# Editing a nanobody against a Chitinophaga HTH protein

The target is an HTH domain-containing protein from Chitinophaga, possibly just one domain of it.

Target sequence: MHAYKVIYHLKKISQSIGRTSTGTPKELAQKLNICERQVHRYIQLLKRLGSPIDYCRKRKSYYYKIKGHFSAEFTPFEEENTH

Starting nanobody, numbered sequentially along the chain: QVQLQESGGGLVQAGGSLRLSCAASERIPLGYTMGWFRQGPGKEREFAAAIQLLLGWTYYADSVKGRFTISRDNDKNTVYLQMNSLKPDDTAVYYCAARRPRGYDAVLLPEAYGYWGQGTQVTVSS

All structures and outcomes here are computed predictions, with no affinity measurements behind them.

## 1. T58V

Thr58, in the binder's CDR2 loop, shared a backbone hydrogen bond with target Glu73. With valine there, the modelled interaction got weaker, and the design had no reliable placement on the target. Valine keeps threonine's shape but lacks its hydroxyl, a loss that the backbone contact does not readily connect to this result.

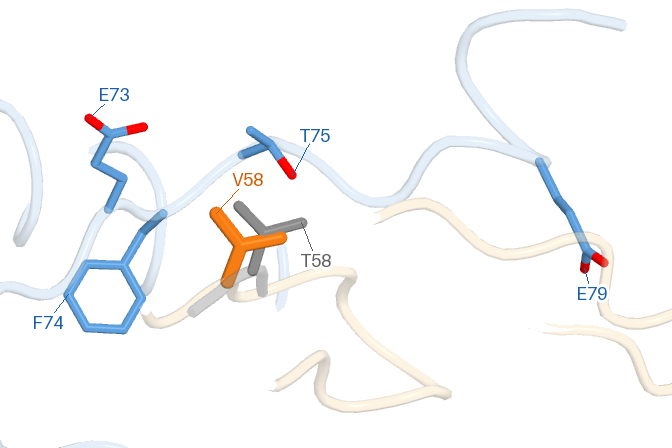
T58V near target Glu73, Phe74 and Thr75, with the old side chain gray, the new one orange and target residues blue. Here and below, any dashes link polar atoms that lie close in one sampled model; only those that persist from model to model count as bonds in the text.

## 2. W57F

The binder's Trp57, also in CDR2, hydrogen-bonded to target Ser14 and lay against Leu46, Leu49, Ser51 and Phe74. The calculation disfavored phenylalanine in its place. No trustworthy complex emerged, perhaps because the smaller ring covers less surface and has no NH to donate a hydrogen bond.

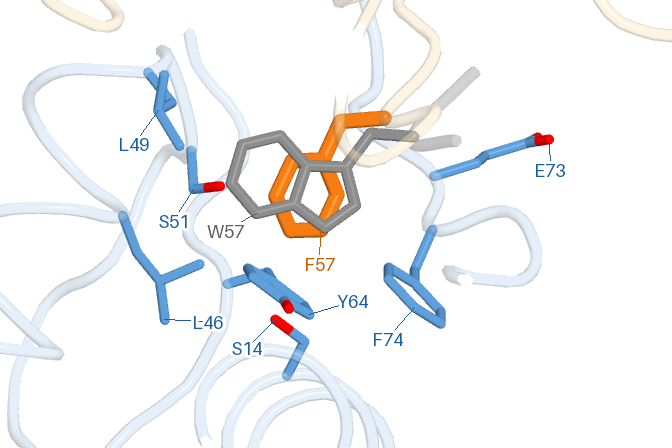
W57F among target Ser14, Leu46, Leu49 and Phe74.

## 3. P101Y

In the binder's CDR3 loop, Pro101 rested against Arg48 on a target helix. The predicted effect of tyrosine was negative, and the binding geometry became uncertain. Proline restricts the backbone, so it may have held the loop in a useful shape.

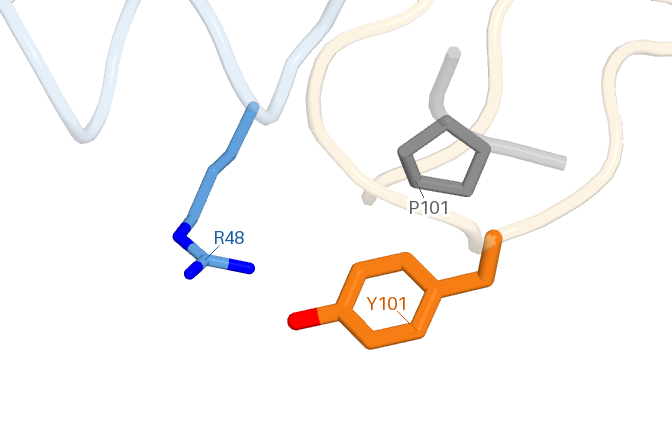
P101Y beside target Arg48.

## 4. T58N

This edit put asparagine at Thr58, the binder's backbone partner for target Glu73. The design was expected to be a weaker binder and found no dependable arrangement. Asparagine lacks threonine's beta-branching, which may help keep this stretch extended.

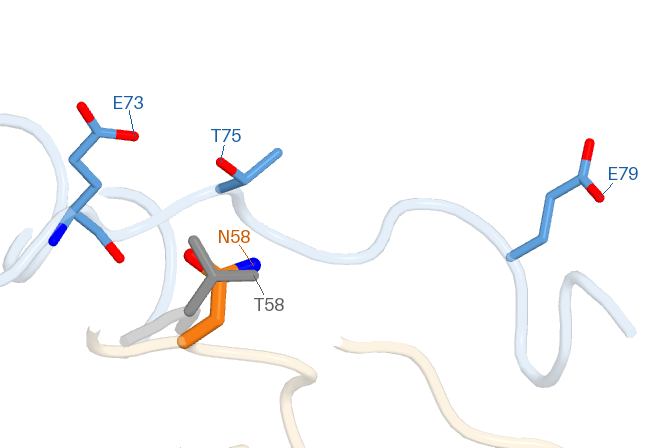
T58N with target Glu73, Thr75 and Glu79.

## 5. L55M/V107T

Binder Leu55 in CDR2 touched target Lys11, while Val107 in CDR3 only grazed Phe70. With both edits, the modelled interaction got stronger, making this the best design so far.

Met55 reached Leu10 as well as Lys11, and Thr107 had no lasting target contact. Flexible methionine may fit this helix better, although neither edit was tested alone. Nearby contacts moved too: binder Thr58 now paired with target Thr75.

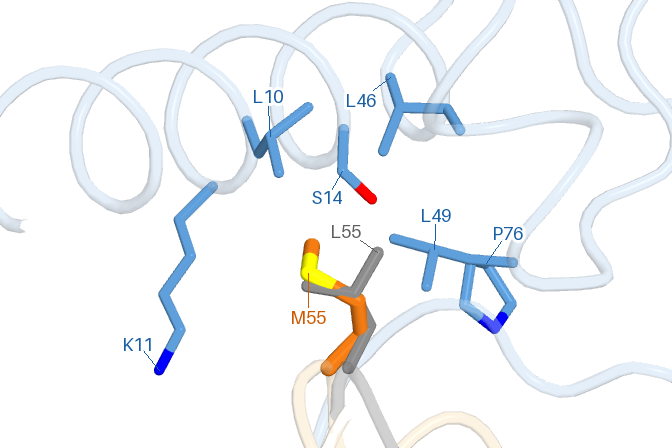
L55M near target Leu10, Lys11 and Ser14.

## 6. W57M/R102Q

Binder Trp57 still bonded to target Ser14, and its neighbours now included Gly50 and Pro76. Arg102 in CDR3 made a backbone hydrogen bond with target Arg48. Replacing both was strongly disfavored by the calculation, leaving no credible complex. Losing the broad tryptophan ring is a plausible cause, but the glutamine may have contributed.

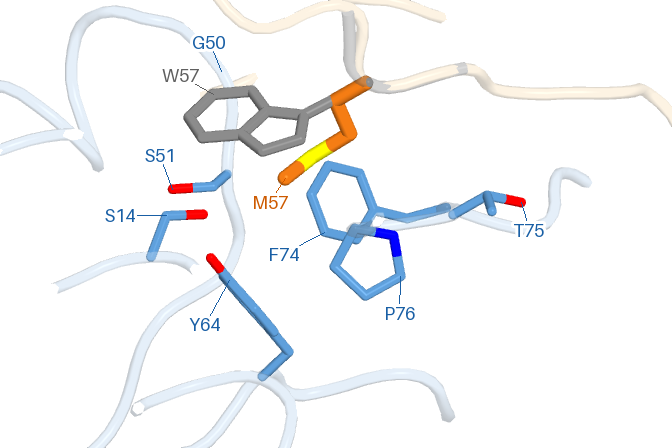
W57M overlaid on the earlier design's pose, near target Ser14, Gly50 and Phe74.

## 7. L108Q

Leu108, in the binder's CDR3, leaned on target Ala72. Glutamine made the modelled interaction much weaker, and the binder's position was unresolved. A polar amide probably makes a poor substitute for leucine against alanine's methyl group.

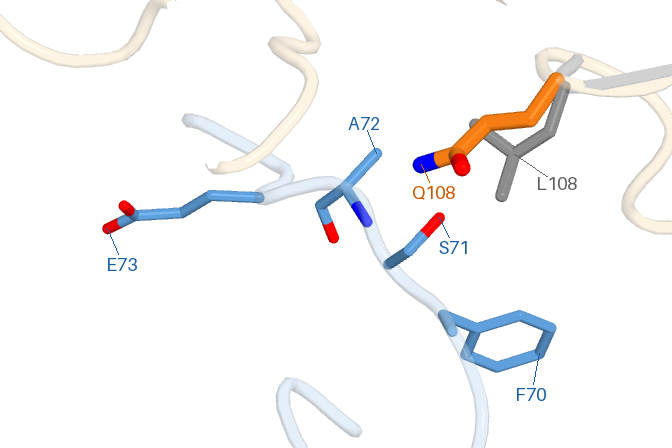
L108Q overlaid on the earlier pose, beside target Phe70 and Ala72.

## 8. G103F

The backbone of binder Gly103 in CDR3 formed another hydrogen bond with target Arg48. Phenylalanine here had a large negative predicted effect and gave no convincing binding mode. Glycine allows close approaches and unusual backbone angles, and a side chain could interfere with either.

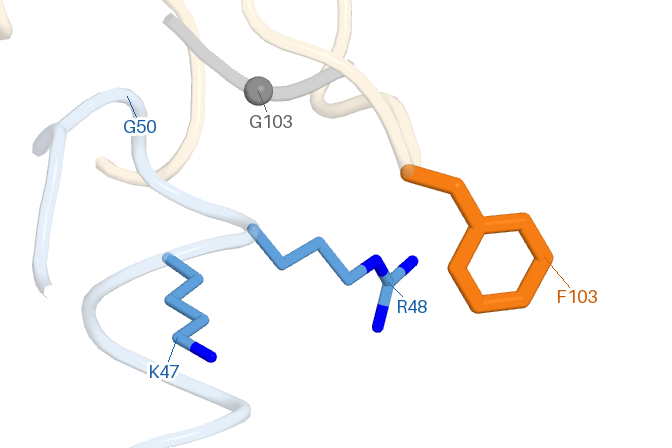
G103F overlaid on the earlier pose, near target Lys47, Arg48 and Gly50.

## 9. Q52I/G103T

Binder Gln52 in CDR2 contacted target Leu49, and Gly103 was bonded to Arg48. With isoleucine and threonine in their places, the design was expected to be a far weaker binder. It could not be placed reliably. Branched threonine may suit a glycine site poorly, though the isoleucine's share is unknown.

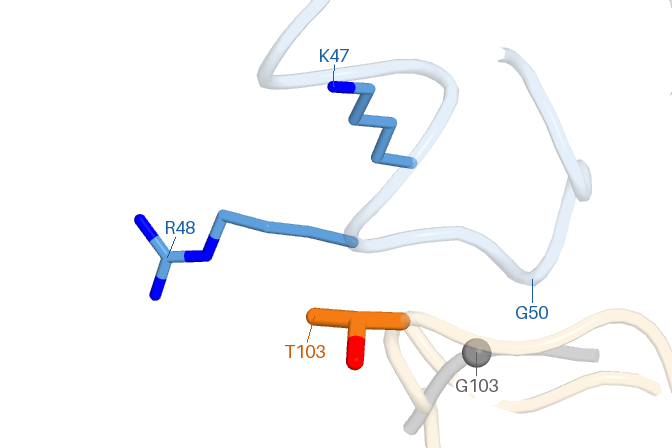
G103T with target Lys47, Arg48 and Gly50.

## 10. L54V

Leu54, in the binder's CDR2, met Ile7 on a target helix. The calculation heavily disfavored valine and offered no firm docking arrangement. Both residues are hydrophobic, but valine is a carbon shorter and may not reach Ile7.

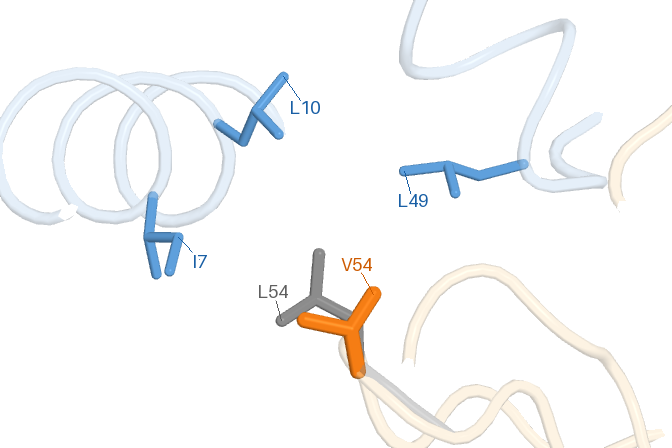
L54V overlaid on the earlier pose, near target Ile7, Leu10 and Leu49.

## 11. Y59N/P101I

Binder Tyr59 in CDR2 hydrogen-bonded to the backbone of target Gly50 and touched Phe74, while Pro101 sat against Arg48. After both edits, the modelled interaction was much weaker, with no well-defined complex. Asparagine lacks tyrosine's reach and ring, and isoleucine lacks proline's constraint. Either loss could be responsible.

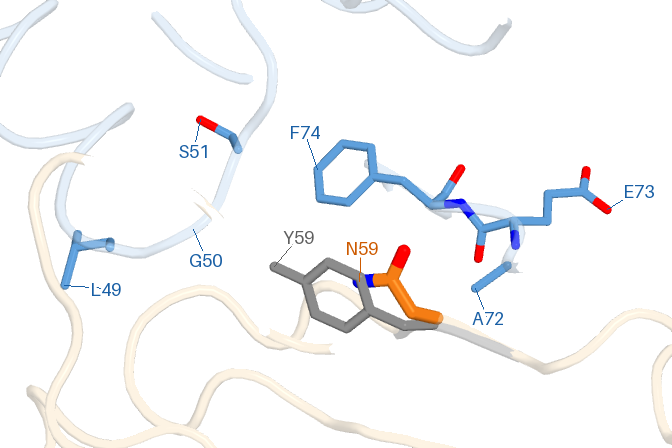
Y59N overlaid on the earlier pose, near target Gly50 and Phe74.

## 12. R102F

Phenylalanine replaced binder Arg102, whose backbone bonded to target Arg48. The predicted effect was strongly negative, and the binder's orientation became doubtful. Phenylalanine could in principle make the same bond, so the contacts do not explain the loss.

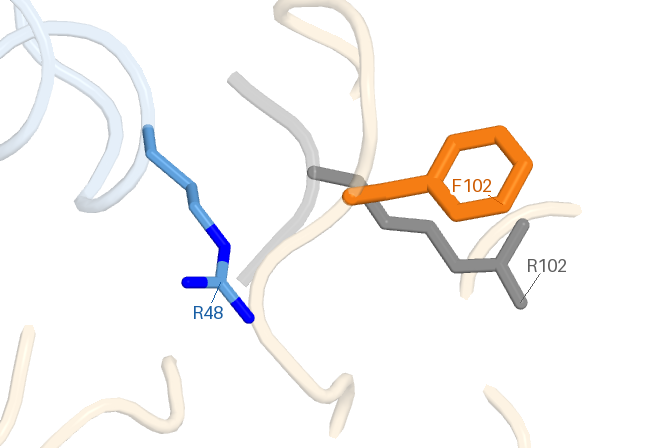
R102F overlaid on the earlier pose, beside target Arg48.

## 13. P101R

Here arginine took over from binder Pro101, next to target Arg48. The design was expected to be a much weaker binder, again without a dependable placement. Loss of proline's constraint could account for this, possibly worsened by bringing two positive charges together.

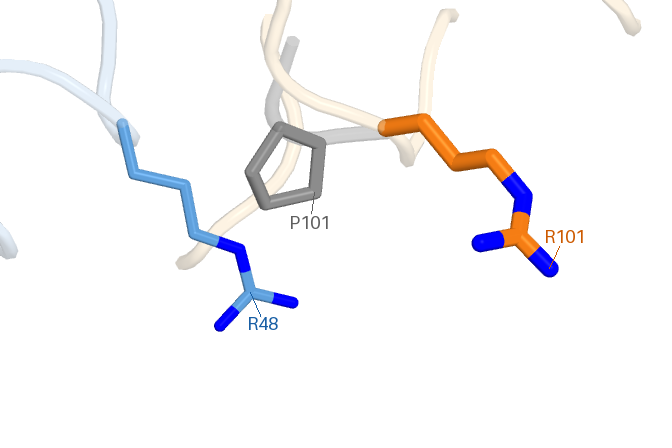
P101R overlaid on the earlier pose, beside target Arg48.

## 14. R99L/Y104K

In the binder's CDR3, Arg99 had no persistent target contact, whereas Tyr104 touched target Pro52 and Phe70 and hydrogen-bonded to the Ala72 backbone. The modelled interaction was about unchanged by the pair, which was not kept.

Neither Leu99 nor Lys104 engaged the target consistently, and binder Trp57 lost its contact with Gly50. Tyr104 may matter less than its contacts suggest, or the leucine may have offset its loss.

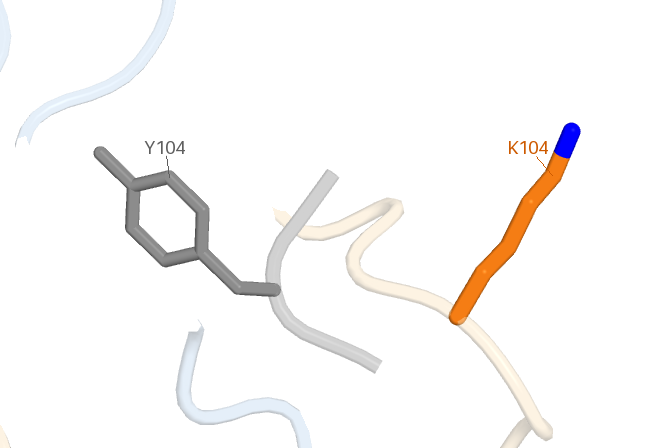
Y104K with the old binder overlaid on the new pose and no target residue close enough to draw.

## 15. Q52A/G103P

These edits revisited binder Gln52, against target Leu49, and Gly103, bonded to Arg48. The combination was strongly disfavored by the calculation and produced no reliable complex. Proline forbids many of glycine's backbone angles and has no backbone NH, while alanine shortens the reach toward Leu49. Both could have hurt.

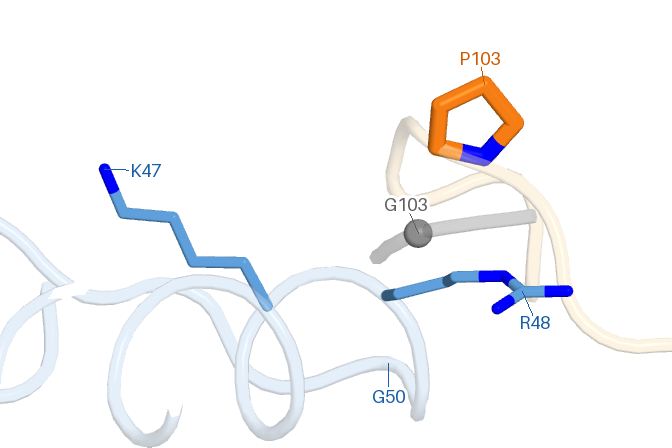
G103P overlaid on the earlier pose, near target Lys47, Arg48 and Gly50.

## 16. T58V

Valine was tried again at binder Thr58, now in the L55M/V107T background, where threonine's backbone paired with target Thr75. The modelled interaction got much stronger, and this became the best design so far.

Val58 lay against Glu73, and the target's C-terminal stretch appeared to shift along the binder. Valine keeps the beta-branching that suits an extended chain, but it did so in design 1 too. The opposite outcomes suggest that its value depends on the surrounding edits and on how this stretch lines up.

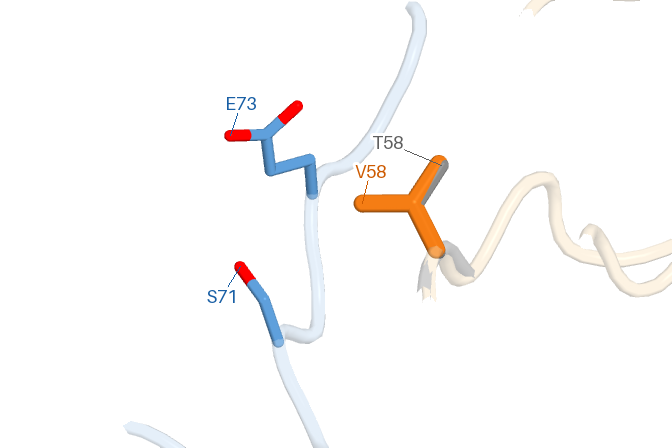
T58V with the old binder overlaid on the new pose, near target Ser71 and Glu73.

## 17. W57D

Binder Trp57 was still bonded to target Ser14 and surrounded by Leu46, Leu49, Gly50, Ser51 and Phe74. Aspartate had a large negative predicted effect, with no credible binding mode. A small, charged side chain probably cannot fill this partly hydrophobic site and would be costly to bury.

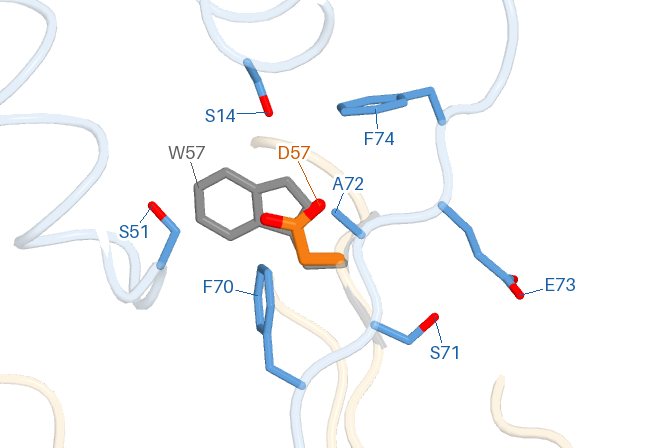
W57D overlaid on the earlier pose, near target Ser14, Ser51 and Phe74.

## 18. P101Q

Glutamine replaced binder Pro101, which still touched target Arg48. This design was expected to be a far weaker binder. Gln101 did find contacts, with Leu49 and Gly50, but they apparently could not compensate. Every replacement tried here fared poorly, consistent with the loop needing proline's shape.

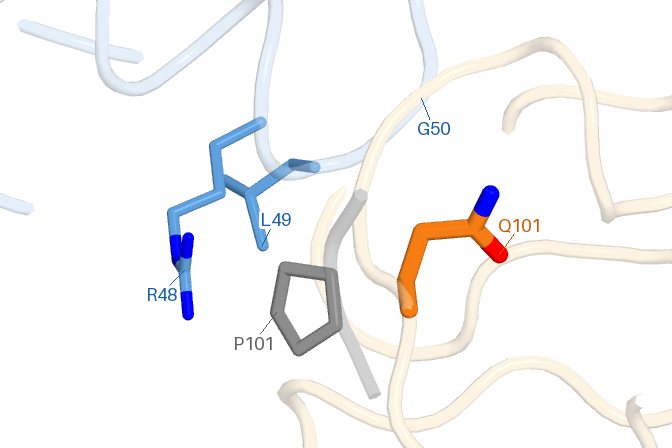
P101Q with target Arg48, Leu49 and Gly50.

## 19. R99I

Binder Arg99, which had no regular partner on the target, became isoleucine. The calculation favored the edit, and it was kept. Ile99 also stayed clear of the target, but binder Tyr59 gained a packing contact with Gly50. The benefit was presumably indirect, perhaps through the shape of CDR3 or less positive charge near a basic target.

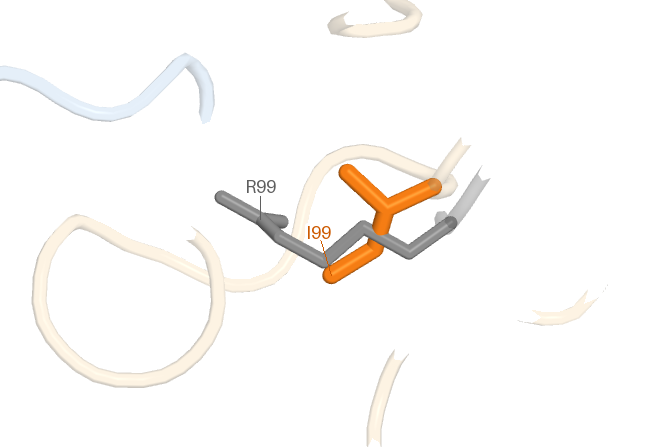
R99I, with no target residue close enough to draw.

## What the target wants from a binder

Design 19 was the best overall. It carried L55M/T58V/R99I/V107T, had a confidently modelled interface, and was expected to be a far stronger binder than the start.

Final sequence: QVQLQESGGGLVQAGGSLRLSCAASERIPLGYTMGWFRQGPGKEREFAAAIQLLMGWVYYADSVKGRFTISRDNDKNTVYLQMNSLKPDDTAVYYCAAIRPRGYDATLLPEAYGYWGQGTQVTVSS

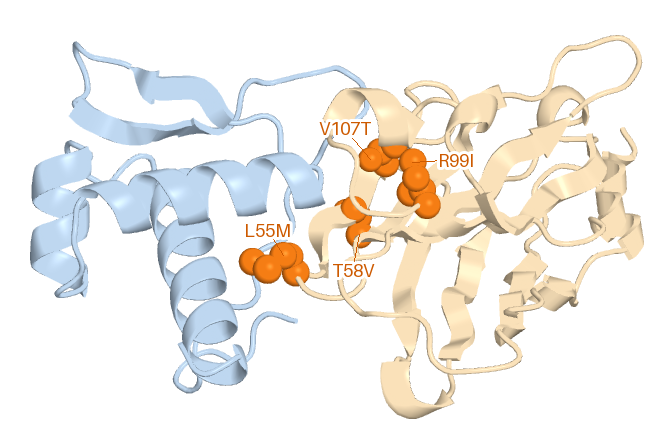
The final complex, with the target pale blue, the binder pale orange and side chains that differ from the start as orange spheres.

The predictions favor a CDR2 built around Trp57, whose ring bonds to target Ser14 and covers Leu46, Leu49 and their neighbours. Beside it, they favor hydrophobic side chains with enough reach: Leu54 for target Ile7, and Met55 for Leu10 and Lys11. Binder Gln52 against Leu49 and Tyr59 against Gly50 and Phe70 also look worth keeping, though both were changed only in pairs.

In the final model, binder Val58 and framework Tyr60 made backbone bonds with target Ser71 and His69. This alignment shifted between designs, so its details are less certain, and valine was favored only with L55M/V107T present.

In CDR3, the predictions favor keeping Pro101, Arg102 and Gly103, which met the target at Arg48 and Leu49, along with hydrophobic Leu108, finally against His69. Isoleucine was preferred to arginine at 99, away from the target. Binder Asp105 formed an untested salt bridge with target Lys67, and the need for Tyr104 remains unclear.

The edits to avoid, by these calculations, are those that shrink Trp57, shorten Leu54, make Leu108 polar, replace Pro101, put an aromatic ring at 102 or add a side chain at Gly103.